The site on this target, a PemK/MazF family toxin of a type II toxin-antitoxin system from Nocardia, poses a mixed chemical problem. Its loops and strands present nonpolar side chains, backbone groups and positively charged arginines close together, so a binder has to cover greasy surface without stranding the polar atoms beside it.

Target sequence: MNEPTSQGEIWLVHTIAGRQFTVVVVDSTHMVRRRPAVLCARVLAAREVPSSLALLTVPLGDNQVVGVHEVSAFTRCSFLEHKGRLSDAELEQLNVCLRARFEL

Starting design, a helical minibinder of 87 residues: SSPNMQELIEFVKNLVEPMEPEVRETFLRQLAEFIEDHKETLDEKILEEFGKRVLKNFGGVGGITEEQAKKLVELVKKAVEELKEEQ

Structure prediction before any mutation:
Amino acid sequence: MNEPTSQGEIWLVHTIAGRQFTVVVVDSTHMVRRRPAVLCARVLAAREVPSSLALLTVPLGDNQVVGVHEVSAFTRCSFLEHKGRLSDAELEQLNVCLRARFEL
Amino acid sequence: SSPNMQELIEFVKNLVEPMEPEVRETFLRQLAEFIEDHKETLDEKILEEFGKRVLKNFGGVGGITEEQAKKLVELVKKAVEELKEEQ
């Protein structure tokens, strides 16, 4: 219930350092359900992303982007609050960015 | 040498040994972030909240136990205090 189950979900996460982030689950839905730590990209203000890396971002509106340039893992228990999920179009863009980042 | 930091390092090595690789990497990174973020301003409230987050995020079946989390907090406190004295 209070864990991610699929790619593209948007969550608030909390680290042991006391930091909170809004993140998007980038692991494939298959891997999300099986991994003890889930790969995520942060939601950032567009101005926080260097223009040279703008091709590795997914626009979300309200001057926010998913920064696929900065992916990190979070344990399943780090996920505090489900905030929503990417639209189908945004999810397609996410996967384009992931392919570009990892040369797939 | 830094005996309290050495004790923390040894404890952490044993603590993370049974973890899956990606969980271990996540824990170590976040622990380092905690120390860096609070090395100048560490107090008992911050340490208490840290311990709670460790149990929440890394506890449960096969995870960090309450006793291990208490020991971790104790060792982090001692190591951070040692670092401040060395500066």

All structures and binding effects reported here are computed predictions, not measurements. The binder meets the target mainly through helices 2 and 3. Each variant changes the baseline, the best design so far, and is compared with it.

## Variant 1: F50N

The binder's F50, in helix 3, packs against the target's loop residue I16. Predicted binding after F50N is about unchanged, and the baseline stays. N50 hydrogen-bonds to the I16 backbone, perhaps compensating for the missing ring. Elsewhere, binder E33 and V61 gain contacts while F27 and N57 give some up, so the tie may reflect several offsetting shifts.

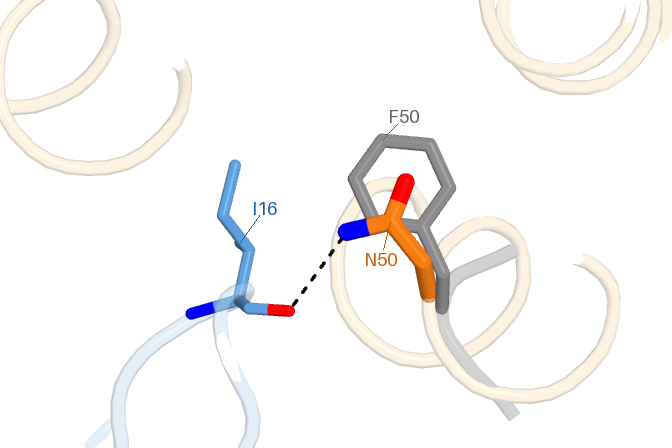
F50N beside target I16, with the old side chain gray, the new one orange and target residues blue. Throughout, dashed lines are the polar contacts of just the one model drawn; the discussion ignores those that don't recur across predictions.

## Variant 2: F27Y and F50I

Binder F27, in helix 2, and F50 both rest on target I16. With F27Y and F50I, the predicted association is strongly disfavored relative to the baseline, and both are dropped. No reliable bound arrangement emerges. A buried hydroxyl or a poorly fitting branched side chain could be responsible, but the two changes cannot be separated.

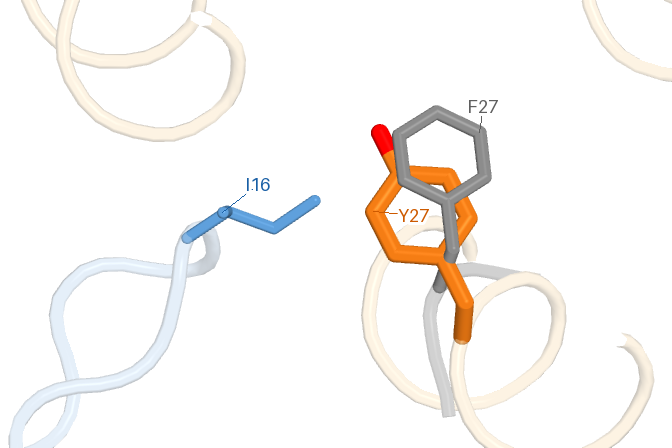
F27Y near target I16, with the variant laid onto the earlier design's pose.

## Variant 3: R53M

The binder's R53, in helix 3, lies against target H14, I16 and G18 and hydrogen-bonds to the backbone of T15 and I16. Once R53M is introduced, the modelled interaction weakens sharply, and the baseline stands. The binder's placement becomes uncertain. Methionine has much of arginine's reach but cannot donate hydrogen bonds, which probably matters beside this stretch of backbone.

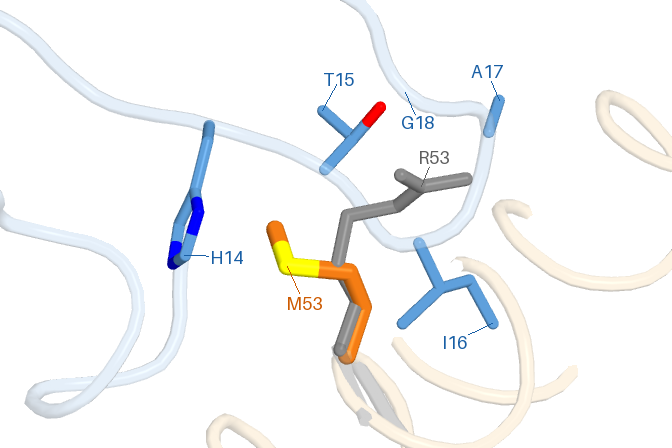
R53M beside target residues H14 through G18.

## Variant 4: R53F and V54A

R53F replaces the same arginine, while V54A shortens its neighbor, which packs on target I16. This binder is predicted to engage the target far less tightly than the baseline does, and is set aside. It has no dependable pose. Losing arginine's hydrogen bonds may be enough, though reduced cover over I16 could contribute.

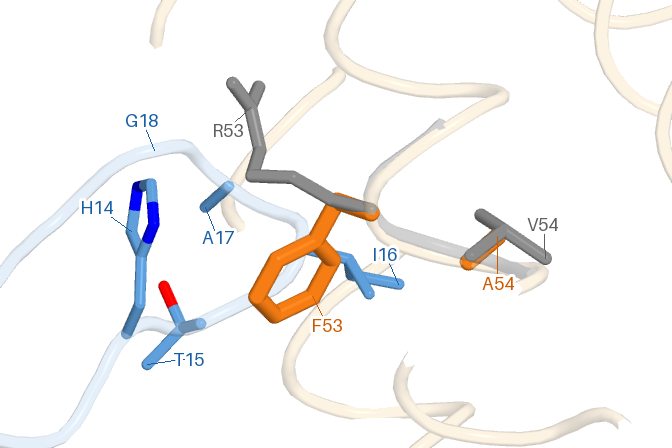
R53F and V54A near target H14 through G18, with the variant laid onto the earlier design's pose.

## Variant 5: E22D and T26V

In binder helix 2, E22 packs on target P36, and T26 only grazes target A73. Predicted binding after E22D and T26V improves, making this the new baseline. D22 forms a salt bridge with target R35, and V26 packs against target A73 and T75. Swapping threonine's hydroxyl for a methyl plausibly suits that strand surface, but this variant isolates neither change.

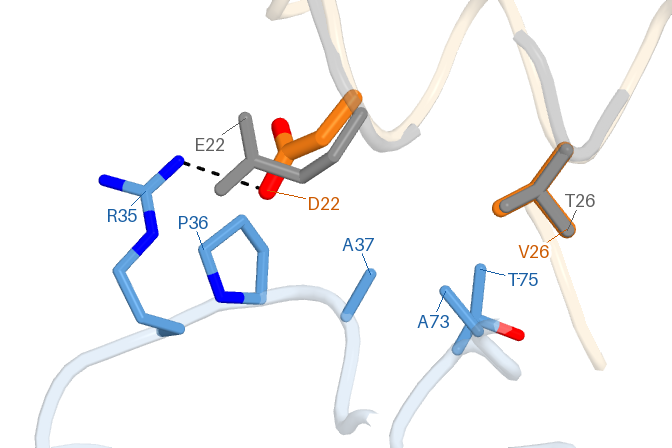
E22D and T26V with target R35, P36, A37, A73 and T75.

## Variant 6: R53M

In the updated baseline, binder R53 still packs on target H14 and I16 and bonds to the T15 and I16 backbone. With R53M, the computed association is disfavored, and arginine stays. This time a pose survives: M53 keeps the packing but loses the hydrogen bonds, suggesting that nonpolar contact does only part of arginine's job.

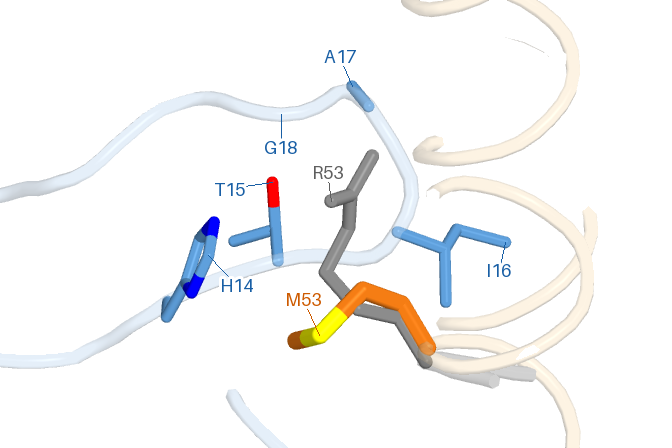
R53M with target H14, T15, I16, A17 and G18.

## Variant 7: R53V

R53V puts a short, branched side chain where the binder's arginine reaches target H14, T15 and I16. The predicted interaction weakens greatly, and the change is discarded. No convincing complex is found. Valine offers neither the hydrogen bonds nor methionine's length, which may explain why it fares worse than methionine on the same baseline.

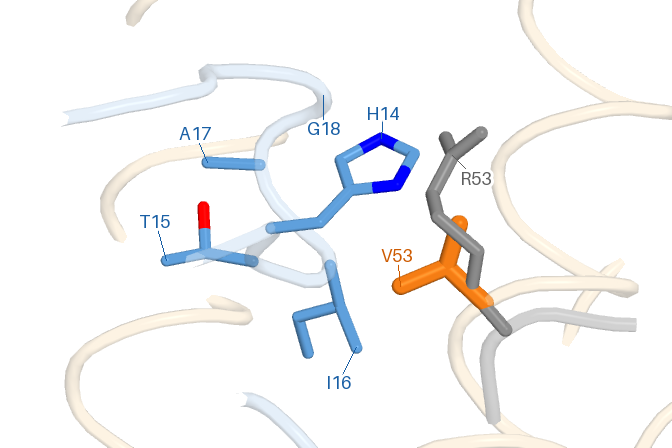
R53V beside target residues H14 through G18.

## Variant 8: G60E

The binder's G60, in helix 3, has no consistent contact with the target. The binder bearing G60E is predicted to engage more tightly and becomes the baseline. E60 makes no lasting contact either, but neighboring V61 now packs on target P36 and T75. Glutamate favors helix more than glycine does, so it may steady this segment.

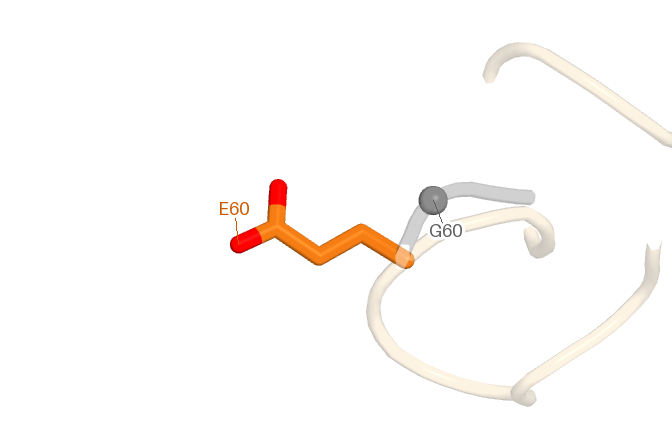
G60E, with no target residue close enough to be drawn.

## Variant 9: V26Y

In this baseline, binder V26 packs on target A73. Predicted binding after V26Y is reduced, so valine remains. Y26 reaches target I16, F74 and T75 and hydrogen-bonds to S78, while binder Q30 gains hydrogen bonds. However, binder F27 and V54 come off I16, and K56 trades its bond to the target's C77 backbone for packing. The large ring appears to gain its contacts by unsettling more useful ones.

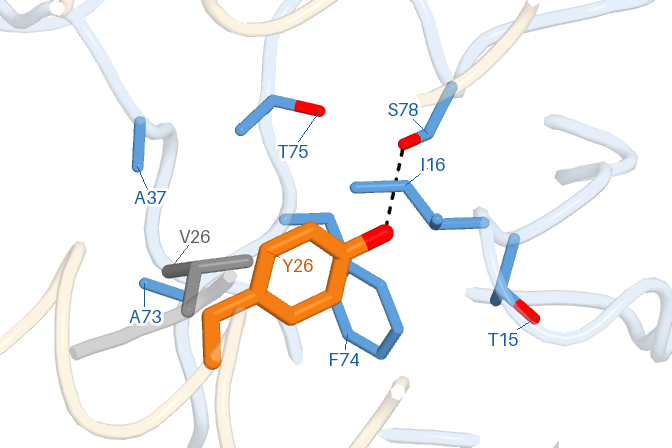
V26Y with target T15, I16, A37, A73, F74, T75 and S78.

## Variant 10: D22E

The binder's D22 pairs with target R35. With D22E, which restores the original residue, the predicted association is on par with the baseline, and D22 is kept. E22 also forms the salt bridge and adds packing on target P36. Either acid seems adequate, which hints that T26V supplied the gain in variant 5.

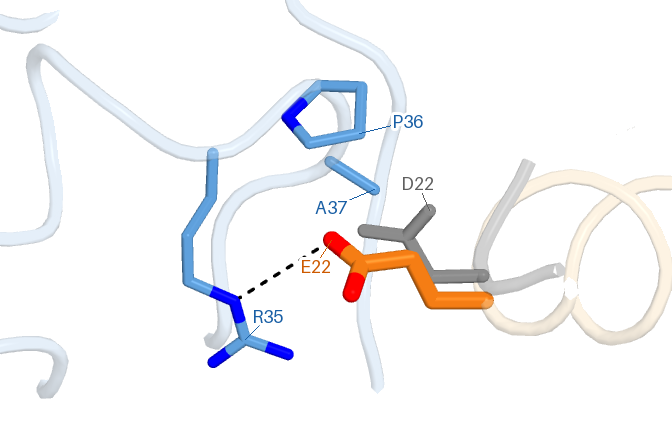
D22E with target R35, P36 and A37.

## Variant 11: V61A

Binder V61, in helix 3, packs on target P36 and T75. Once V61A is introduced, the modelled interaction persists essentially unaltered, and the baseline keeps valine. A61 still touches T75 but no longer P36. That contact therefore seems dispensable, and may not be the source of the gain from G60E.

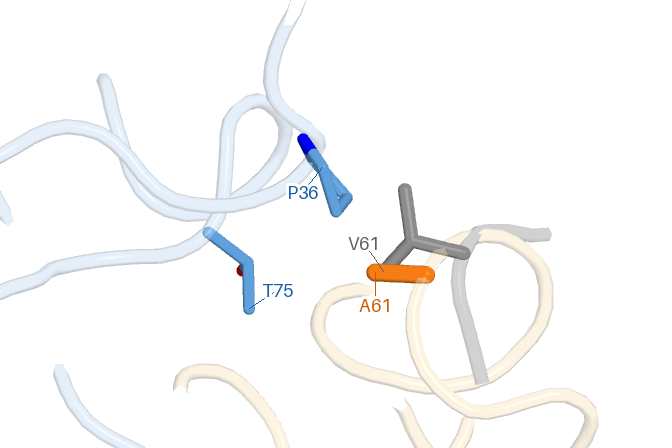
V61A with target P36 and T75.

## Variant 12: E33L

The binder's E33, in helix 2, lies along target R19 and forms a salt bridge with it. The binder bearing E33L is predicted to engage far less tightly, and E33 stays. The complex cannot be modelled with confidence. Leucine might pack against the arginine's carbon chain but cannot answer its charge, the likely cause of the loss.

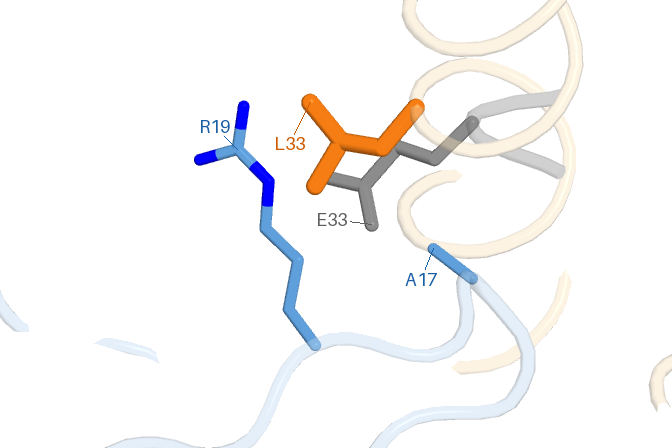
E33L with target A17 and R19.

## Variant 13: D37E and K56R

Binder D37, in helix 2, also forms a salt bridge with target R19, and K56, in helix 3, hydrogen-bonds to the target's C77 backbone. Predicted binding after D37E and K56R is about the same, and neither is adopted. E37 keeps the bridge and adds packing on R19, whereas R56 merely brushes target C77, F79 and L80. Both charge-preserving changes may be harmless, or their effects may cancel.

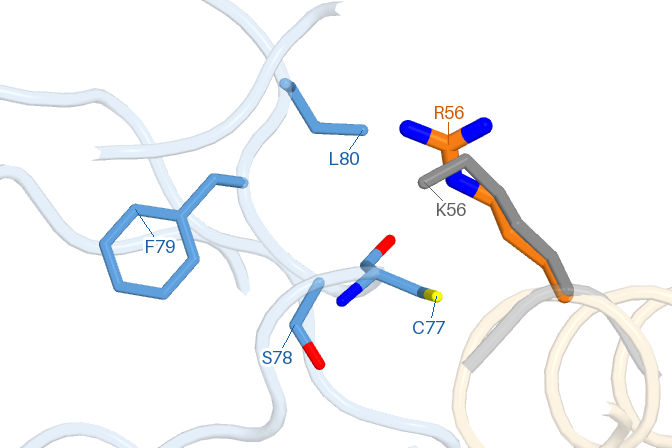
K56R with target C77, S78, F79 and L80.

## Variant 14: F50L

F50L swaps the binder's ring against target I16 for a smaller aliphatic group. The computed association is disfavored relative to the baseline, so F50 remains. L50 still packs on I16, but binder R53 loses its hydrogen bond to the target's T15 backbone. The ring may help position R53. Size alone is an unlikely explanation, since asparagine, with its own backbone bond, was tolerated in the starting design.

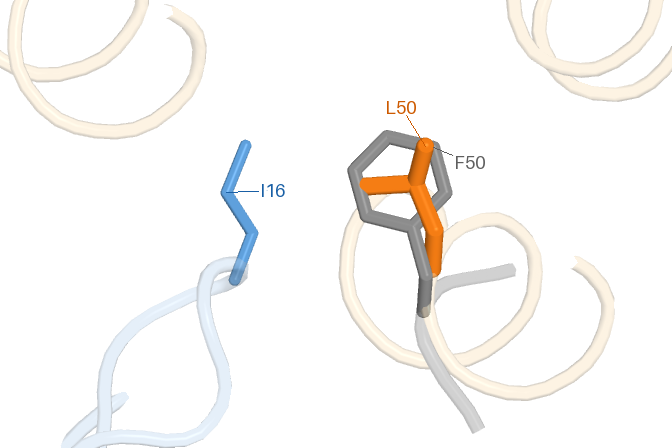
F50L beside target I16.

## Variant 15: E86M

The binder's E86 sits in helix 4, near the chain's end, without sustained target contact. Once E86M is introduced, the predicted interaction strengthens, and this becomes the baseline. M86 does not settle against the target either, so the contacts leave the gain unexplained.

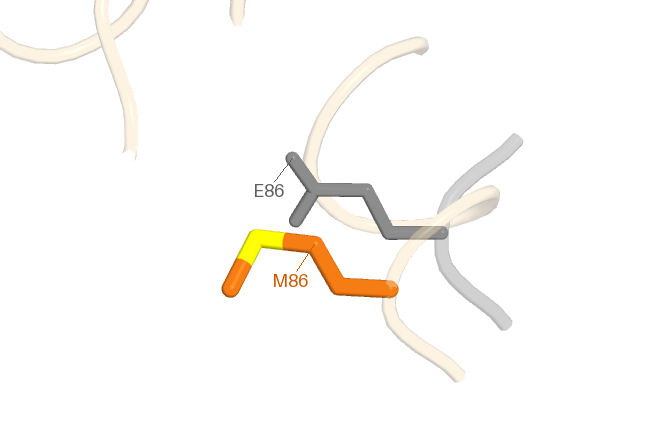
E86M, with no target residue near enough to be shown.

## Variant 16: Q30E

Binder Q30, in helix 2, packs on target T15 and I16 and hydrogen-bonds to the I16 backbone. The binder bearing Q30E is predicted to engage more tightly, and the change is kept. E30 makes the same contacts, so they do not account for the difference. A carboxylate might accept a backbone hydrogen bond more strongly, or complement the site's positive charge.

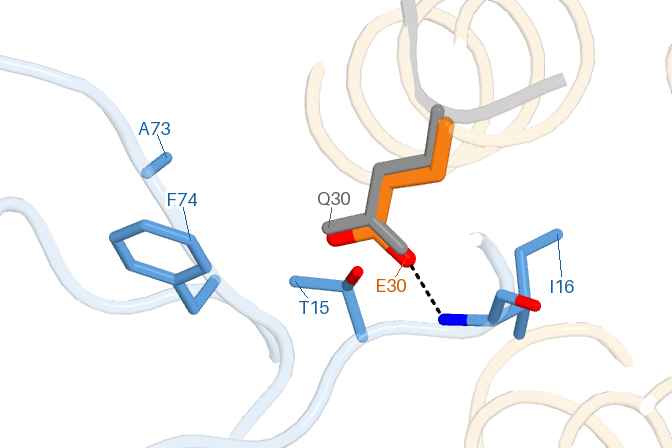
Q30E with target T15, I16, A73 and F74.

## The resulting design

The best design carries E22D, T26V, Q30E, G60E and E86M. Its predicted binding is far better than the starting design's, and its interface is modelled with confidence.

Final sequence: SSPNMQELIEFVKNLVEPMEPDVREVFLRELAEFIEDHKETLDEKILEEFGKRVLKNFGEVGGITEEQAKKLVELVKKAVEELKEMQ

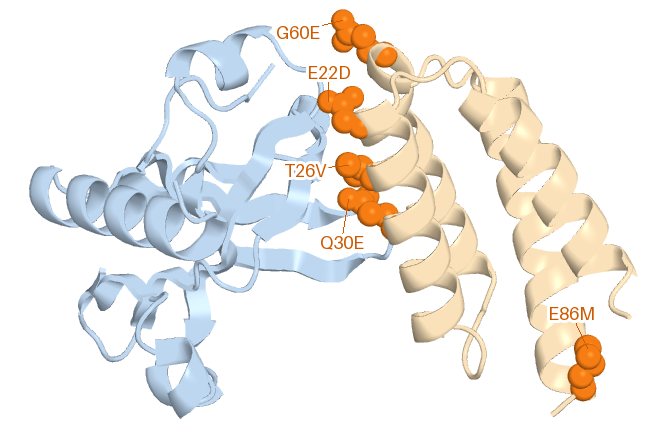
The final complex, with the target pale blue, the binder pale orange and side chains that differ from the start as orange spheres.

## What this target wants

The predictions favor enclosing target I16 while satisfying the backbone around it. Binder F27, F50, V54 and F58 supply nonpolar cover, and E30, R53 and N57 hydrogen-bond to the backbone from target H14 to I16. Arginine at binder position 53 is the best-supported requirement, since every variant lacking it loses predicted binding.

The target's arginines call for acids: E33, alongside D37, against R19, and either aspartate or glutamate at binder position 22 against R35. A compact nonpolar residue suits binder position 26, facing target A73. Binder position 61 accepts valine or alanine, and glutamate is favored over glycine at 60, possibly for helix stability.

The models argue against nonpolar replacements for binder R53 or E33, a bulky tyrosine at 26, leucine at 50, and the pairing of F27Y with F50I. They favor new contacts only where the packing and hydrogen bonding around target I16 are not sacrificed overall.